The target was a bacterial four helix bundle protein.

Target sequence: MKIERFEDLECWQAARALTKSIYGYARRAGFSMDYRLSGQITGAASSIMNNICEGFDVRSDREFIRFLFYSRRSCSEVQNCLYIASDQKYISNDEFQQTYDHCTKIRKIIDGLIRYLKVPNSSIQDRTPSPGKPGISPAADKYHPKSGRPATD

Starting minibinder: MSLAEELRELFRELREEIDEEDAELMDNMFDDAFMRRFDRAARKGPEAVEPMLDEVFFFLLFVLDEEELEEILRENFPRLYEAFRELSAR

Backbone model:
């Protein structure tokens, strides 16, 4: 799959799924009344998505990497909030473990993308219209499969 | 030196040795607010500071290779070296 829009990024897709789960938990009767925690965890989850999206839209791989580091940090913040939610019995042990592992998976995908963007020649060779970033379209020659990278078209 | 003092010193030394783009990224990510949170977490104990150390070591391995990082830590940063060894063993 070619990367033309931020929605094409595997890390964004995974973060969206996480955010859906987090908001689902936060709507539960007991959890929703804990305004501090519900606000913190939904904010952290949405920040993962927001930083990926914002970073993708900048015209600089260096700036994209910066936003990806912030997304990476937000994954850990969600995991911290999950411990608190589990201790308060707002989520089950199974929900805690599944969601915690989901955050770890997102972080690993982000880590792979950061490493890919650092290397000037990433060996991705394909062609698609630019996603609105000139440096991505010509230099990337579309993202090729590398460990943790989206496949080329 | 405390863990936080070691980290501040390490960042100061690295700024002279890594390229300008990486140094700018380092300064943006690990600003004063981060370092205050890091110091608080380190005083609580190893479990509280572990996520921040994971982030720091991921960044350091982004700018240095593992052999370079290990050598720097072993020579001058004993508390960070212990943390690096412990996290690497997991």
């Amino acid at each position: 799959m070619k990367i033309e829009r931020f929605e094409d990024l595997e890390c964004w897709q995974a973060a969206r799924a996480l955010t859906k789960s987090i908001y689902g938990y936060a709507r539960r009767a007991g959890f929703s009344m804990d305004y501090r925690l519900s606000g913190q965890i939904t904010g952290a989850a949405s920040s993962i998505m927001n930083n990926i999206c914002e970073g993708f839209d900048v015209r600089s791989d260096r700036e994209f990497i910066r936003f990806l580091f912030y997304s990476r940090r937000s994954c850990s913040e969600v995991q911290n909030c999950l411990y608190i939610a589990s201790d308060q019995k707002y989520i089950s042990n199974d929900e805690f473990q599944q969601t915690y592992d989901h955050c770890t998976k997102i972080r690993k995908i982000i880590d792979g993308l950061i490493r890919y963007l650092k290397v000037p020649n990433s060996s991705i060779q394909d062609r698609t219209p630019s996603p609105g970033k000139p440096g991505i379209s010509p230099a990337a020659d579309k993202y090729h499969p590398k460990s943790g990278r989206p496949a080329t078209d | 030196m405390s863990l936080a003092e070691e980290l501040r010193e390490l960042f100061r030394e690295l700024r002279e040795e890594i390229d300008e783009e990486d140094a700018e990224l380092m300064d943006n990510m690990f600003d004063d607010a981060f370092m205050r949170r890091f110091d608080r977490a380190a005083r609580k104990g190893p479990e509280a500071v572990e996520p921040m150390l994971d982030e720091v070591f991921f960044f350091l391995l982004f700018v240095l290779d593992e052999e370079e990082l290990e050598e720097i830590l072993r020579e001058n940063f004993p508390r960070l070296y212990e943390a690096f060894r412990e996290l690497s063993a997991r």

All structures and binding effects here came from computation; none was measured.

Under N28E+A41Y, predicted affinity for the target went up. On the binder's second helix, N28 had made a backbone hydrogen bond with the target's Y70. As the pose shifted, E28 hydrogen-bonded to Y70, packed against it and formed a salt bridge with the target's R66. Position 41 had no steady contact before or after, so the glutamate seemed the likelier contributor. This double mutant became the parent.

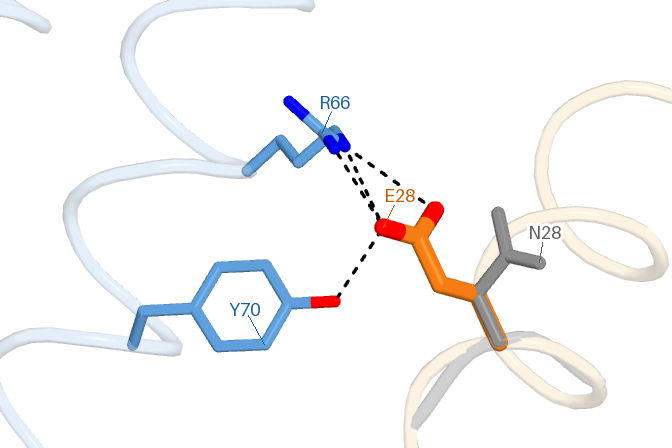
N28E near the target's R66 and Y70, with the old side chain gray, the new one orange and target residues blue. In every panel, a dashed line is a polar contact in that particular model; the description keeps to bonds found in a majority of the models.

In our computational screen, F34M+F59E was predicted to weaken binding sharply. F34, on the binder's third helix, had only grazed the target's R73, but F59, on the fourth, had rested against the target's F69. The variant could not be placed reliably, perhaps because a charge had replaced a ring in a hydrophobic contact.

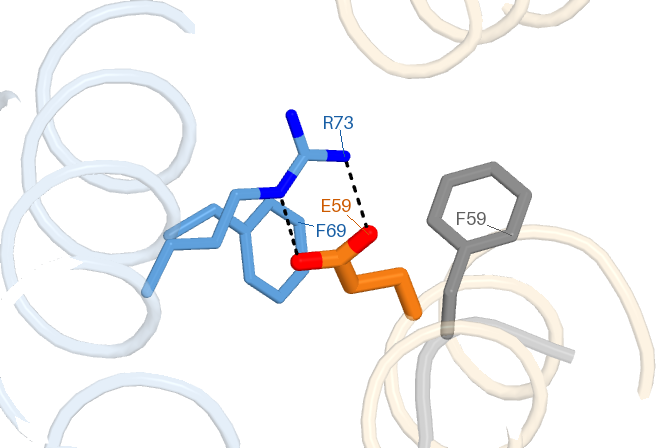
F59E beside the target's F69 and R73.

E28M+F34W likely made the binder looser than the parent. Methionine lay against the target's R66 but could not pair with its charge, and the contacts with the target's Y70 disappeared. W34 remained at the fringe, so the loss of glutamate's polar interactions was the more plausible cause.

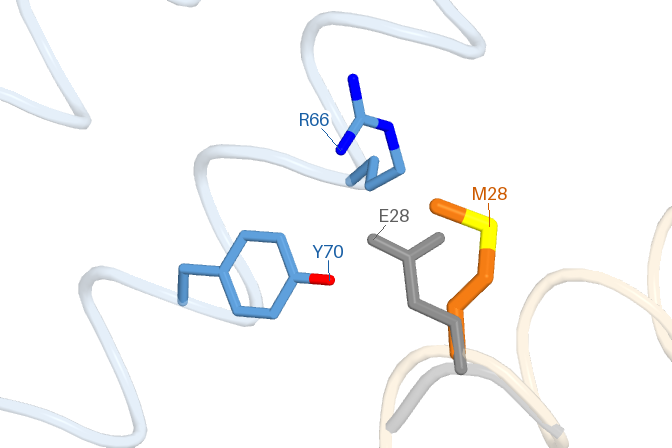
E28M with the target's R66 and Y70.

One would have expected the F30W+D65E variant to bind about as tightly as the parent. Both positions lay in binder loops. Either ring at 30 just brushed the target's R73, and neither acid at 65 found a lasting partner. The pose moved, but the parent was kept.

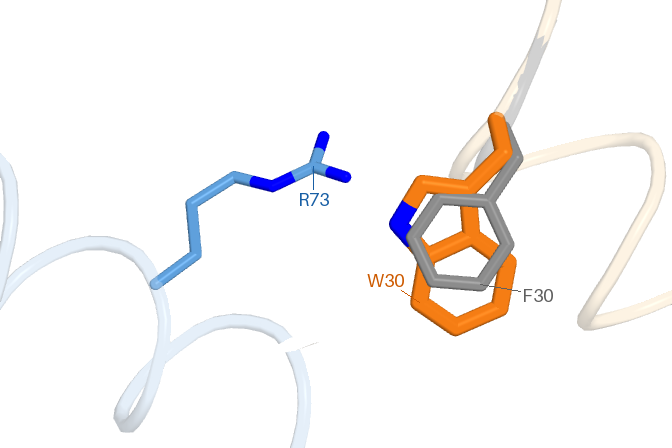
F30W near the target's R73.

Under E28S+E55A, modelled affinity fell steeply. Serine kept a hydrogen bond to the target's Y70 but gave up the salt bridge to R66. On the binder's fourth helix, E55 had packed against the target's R73 and paired with its charge, whereas alanine scarcely reached R72. Losing both ion pairs on this arginine-rich face probably accounted for the drop.

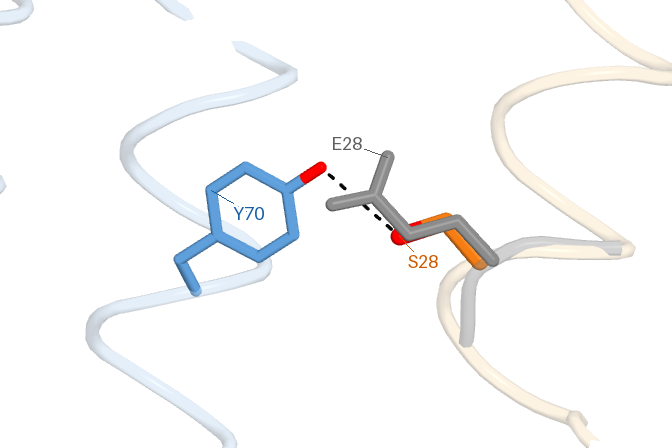
E28S beside the target's Y70.

Our screen predicted that E21K+M29N would weaken binding greatly. On the binder's second helix, E21 had made a backbone hydrogen bond with the target's R62, while M29 had leaned on the target's F69 and made a backbone hydrogen bond with R73. No dependable pose emerged. Lysine may have been repelled by the arginine, and asparagine may have been too polar to cover F69.

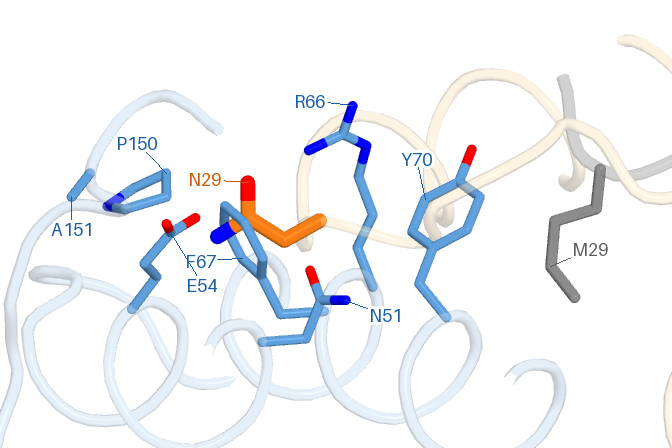
M29N laid onto the parent's pose, with target residues including R66, F67 and Y70.

F58Y+L61E likely made the binder much looser. On its fourth helix, F58 had nestled among the target's F69, R72, D111 and I114. Tyrosine kept those neighbors and added a hydrogen bond to D111, while position 61 went from no steady contact to skimming the target's K118. The binder's L25 slipped off F69, but the contacts did not fully explain so large a loss.

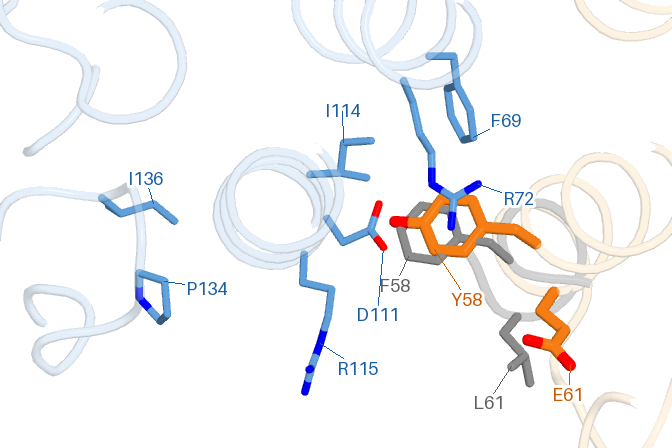
F58Y+L61E with target residues including F69, R72, D111 and I114.

One would have expected the L61V+D65N variant to hold the target about as well as the parent did. Neither binder position engaged the target steadily, before or after, which probably explained the tolerance. These mutations were not carried forward.

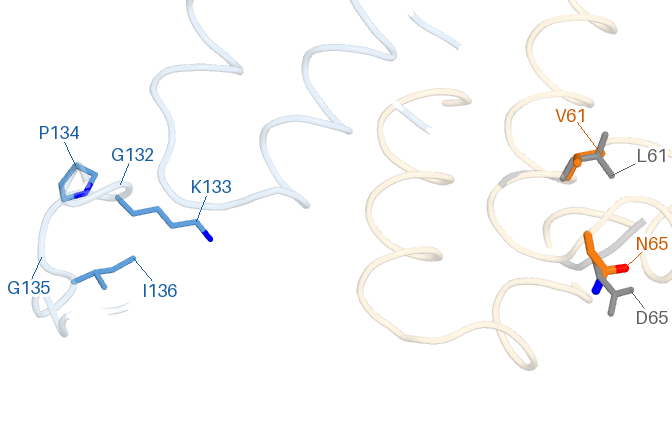
L61V+D65N near the target's G132 through I136.

Under L25E+E28D, computed affinity dropped a long way. L25, on the binder's second helix, had packed against the target's R66 and F69. Glutamate gained a salt bridge to the target's R62 but left F69. The shorter D28 still paired with R66, yet lost Y70. Apparently, charge pairing could not make up for lost contact with the aromatic rings.

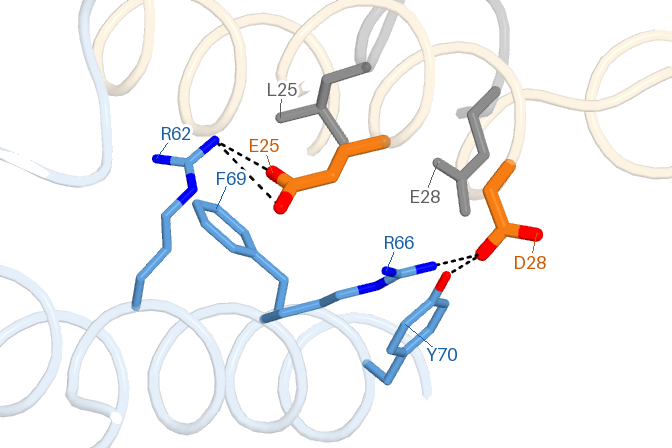
L25E+E28D with the target's R62, R66, F69 and Y70.

In the screen, F34L+F62K was predicted to weaken binding severely, and it yielded no trustworthy pose. F34 had been peripheral, but the binder's F62, on the fourth helix, had sat against the target's R62, I65, F69, I114 and K118. A lysine there presumably suited neither the hydrophobic patch nor its positive rim.

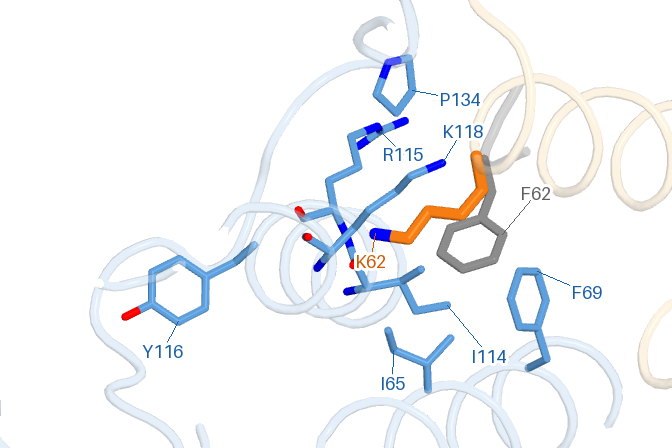
F62K laid onto the parent's pose, with target residues including I65, F69, I114 and K118.

F30Y+E55K likely left the binder far looser than the parent, and its placement was uncertain. The loop residue F30 had hardly met the target. The stronger suspect was position 55, where an acid paired with the target's R73 became a base facing arginines.

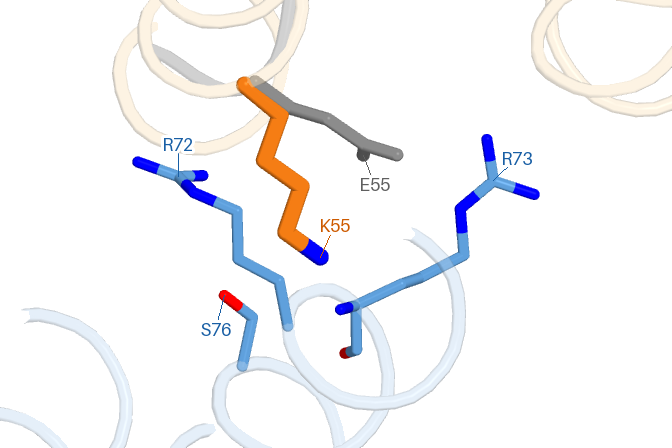
E55K laid onto the parent's pose, near the target's R72, R73 and S76.

One would have expected the F58M+F62W variant to bind much more weakly. M58 kept most of the old packing but traded the target's R72 for R115. The bulkier W62 lost the target's F69, as did the binder's L25. Both replacements were hydrophobic, which suggested that shape mattered here as well.

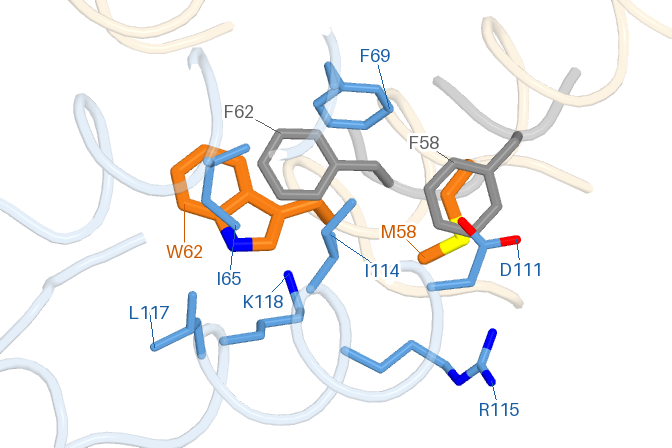
F58M+F62W with target residues including I65, F69, I114 and K118.

Under D54E+L61K, predicted affinity went down markedly. D54, on the binder's fourth helix, had formed a salt bridge with the target's R72, but the longer glutamate held no steady contact. K61 gained a backbone hydrogen bond with the target's K118, while the binder's E55 stopped packing on R73. Keeping the charge at 54 had not preserved the ion pair.

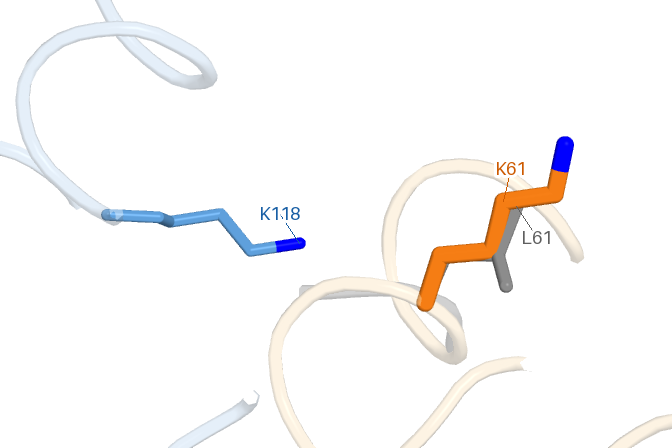
L61K beside the target's K118.

Our calculations predicted that E28W+D54W would weaken binding drastically. W28 lay against the target's Y70 and made a backbone hydrogen bond with R73, but W54 found no stable partner. The salt bridges to the target's R66 and R72 were gone, and the binder adopted a different pose, suggesting that these acids had helped orient it.

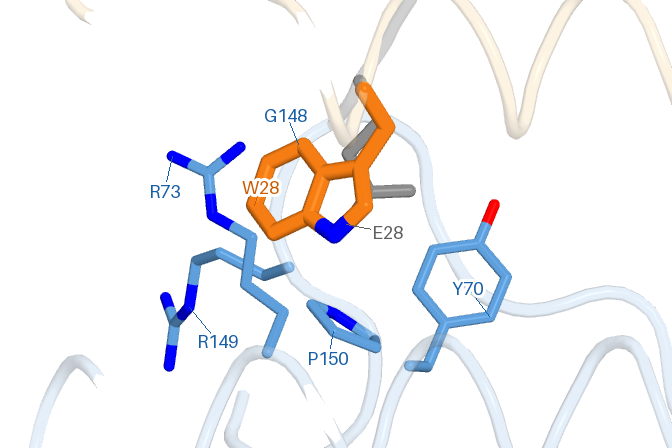
E28W with target residues including Y70 and R73.

M29L+E55T likely made the binder tighter than the parent. Leucine kept methionine's contacts and also packed against the target's Y70. Threonine surrendered the salt bridge to the target's R73 but still packed there, and it hydrogen-bonded to R72 and S76. Unlike alanine or lysine, it offered a compact hydroxyl, which may have compensated for the lost charge. Neither mutation was tested alone, and both passed into the new parent.

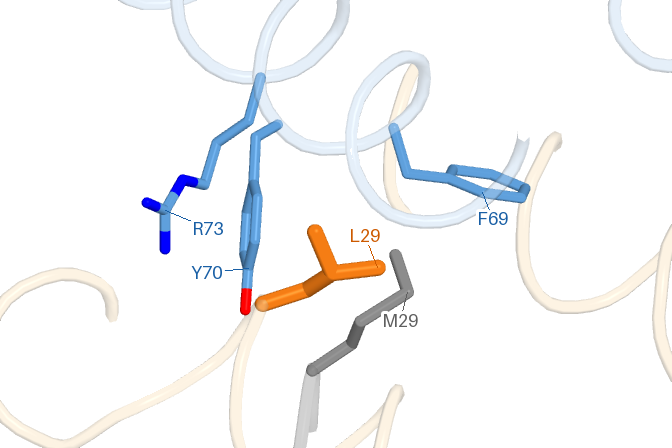
M29L with the target's F69, Y70 and R73.

One would have expected the L25Q+Y41L variant to bind far more weakly than that parent. Q25 hydrogen-bonded to the backbone of the target's R66 but, like glutamate earlier, abandoned F69. The binder's Y41, on the third helix, had by now settled against the target's N80 and I84, and leucine reached only N80. Reduced hydrophobic contact at either position could have been responsible.

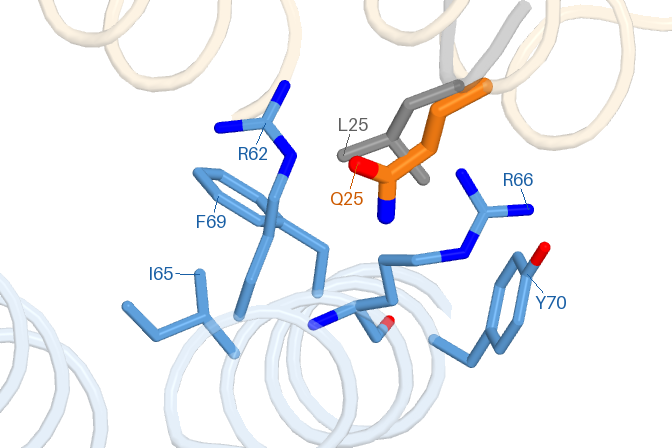
L25Q with target residues including R66, F69 and Y70.

The best design overall therefore came from the M29L+E55T step. It carried N28E+M29L+A41Y+E55T, had a confidently modelled interface, and was predicted to bind far better than the starting minibinder.

Final sequence: MSLAEELRELFRELREEIDEEDAELMDELFDDAFMRRFDRYARKGPEAVEPMLDTVFFFLLFVLDEEELEEILRENFPRLYEAFRELSAR

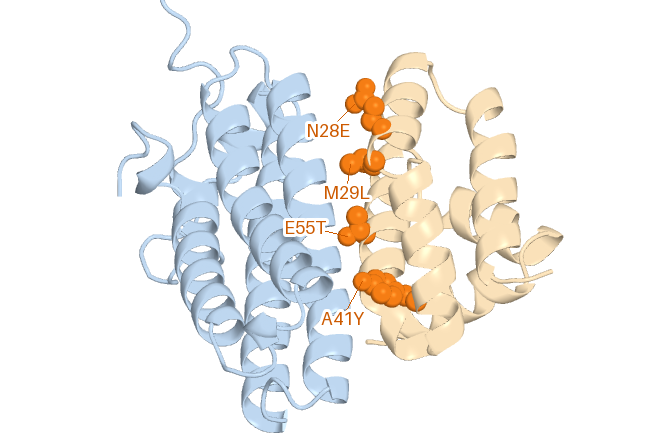
The final complex, with the target pale blue, the binder pale orange and the side chains that differ from the start as orange spheres.

Because mutations came in pairs, the lessons for single positions remained inferences. The predictions favored a hydrophobic cluster around the target's F69, built from binder leucines at 25 and 29 and phenylalanines at 58, 59 and 62, with F58 and F62 also covering the target's I114. Around that cluster, they favored acids of the right length: binder E28 for the target's R66 and Y70, and binder D54 for the target's R72. A threonine at binder position 55 suited the target's R72 and S76, and a tyrosine at 41 extended the interface to the target's N80 and I84.

Conservative mutations at binder positions 30, 61 and 65 appeared to be tolerated. The predictions argued against lysines facing the target's arginines, polar residues in the hydrophobic cluster, resizing the key phenylalanines or acids, and trading contact with the target's F69 for an extra hydrogen bond or salt bridge.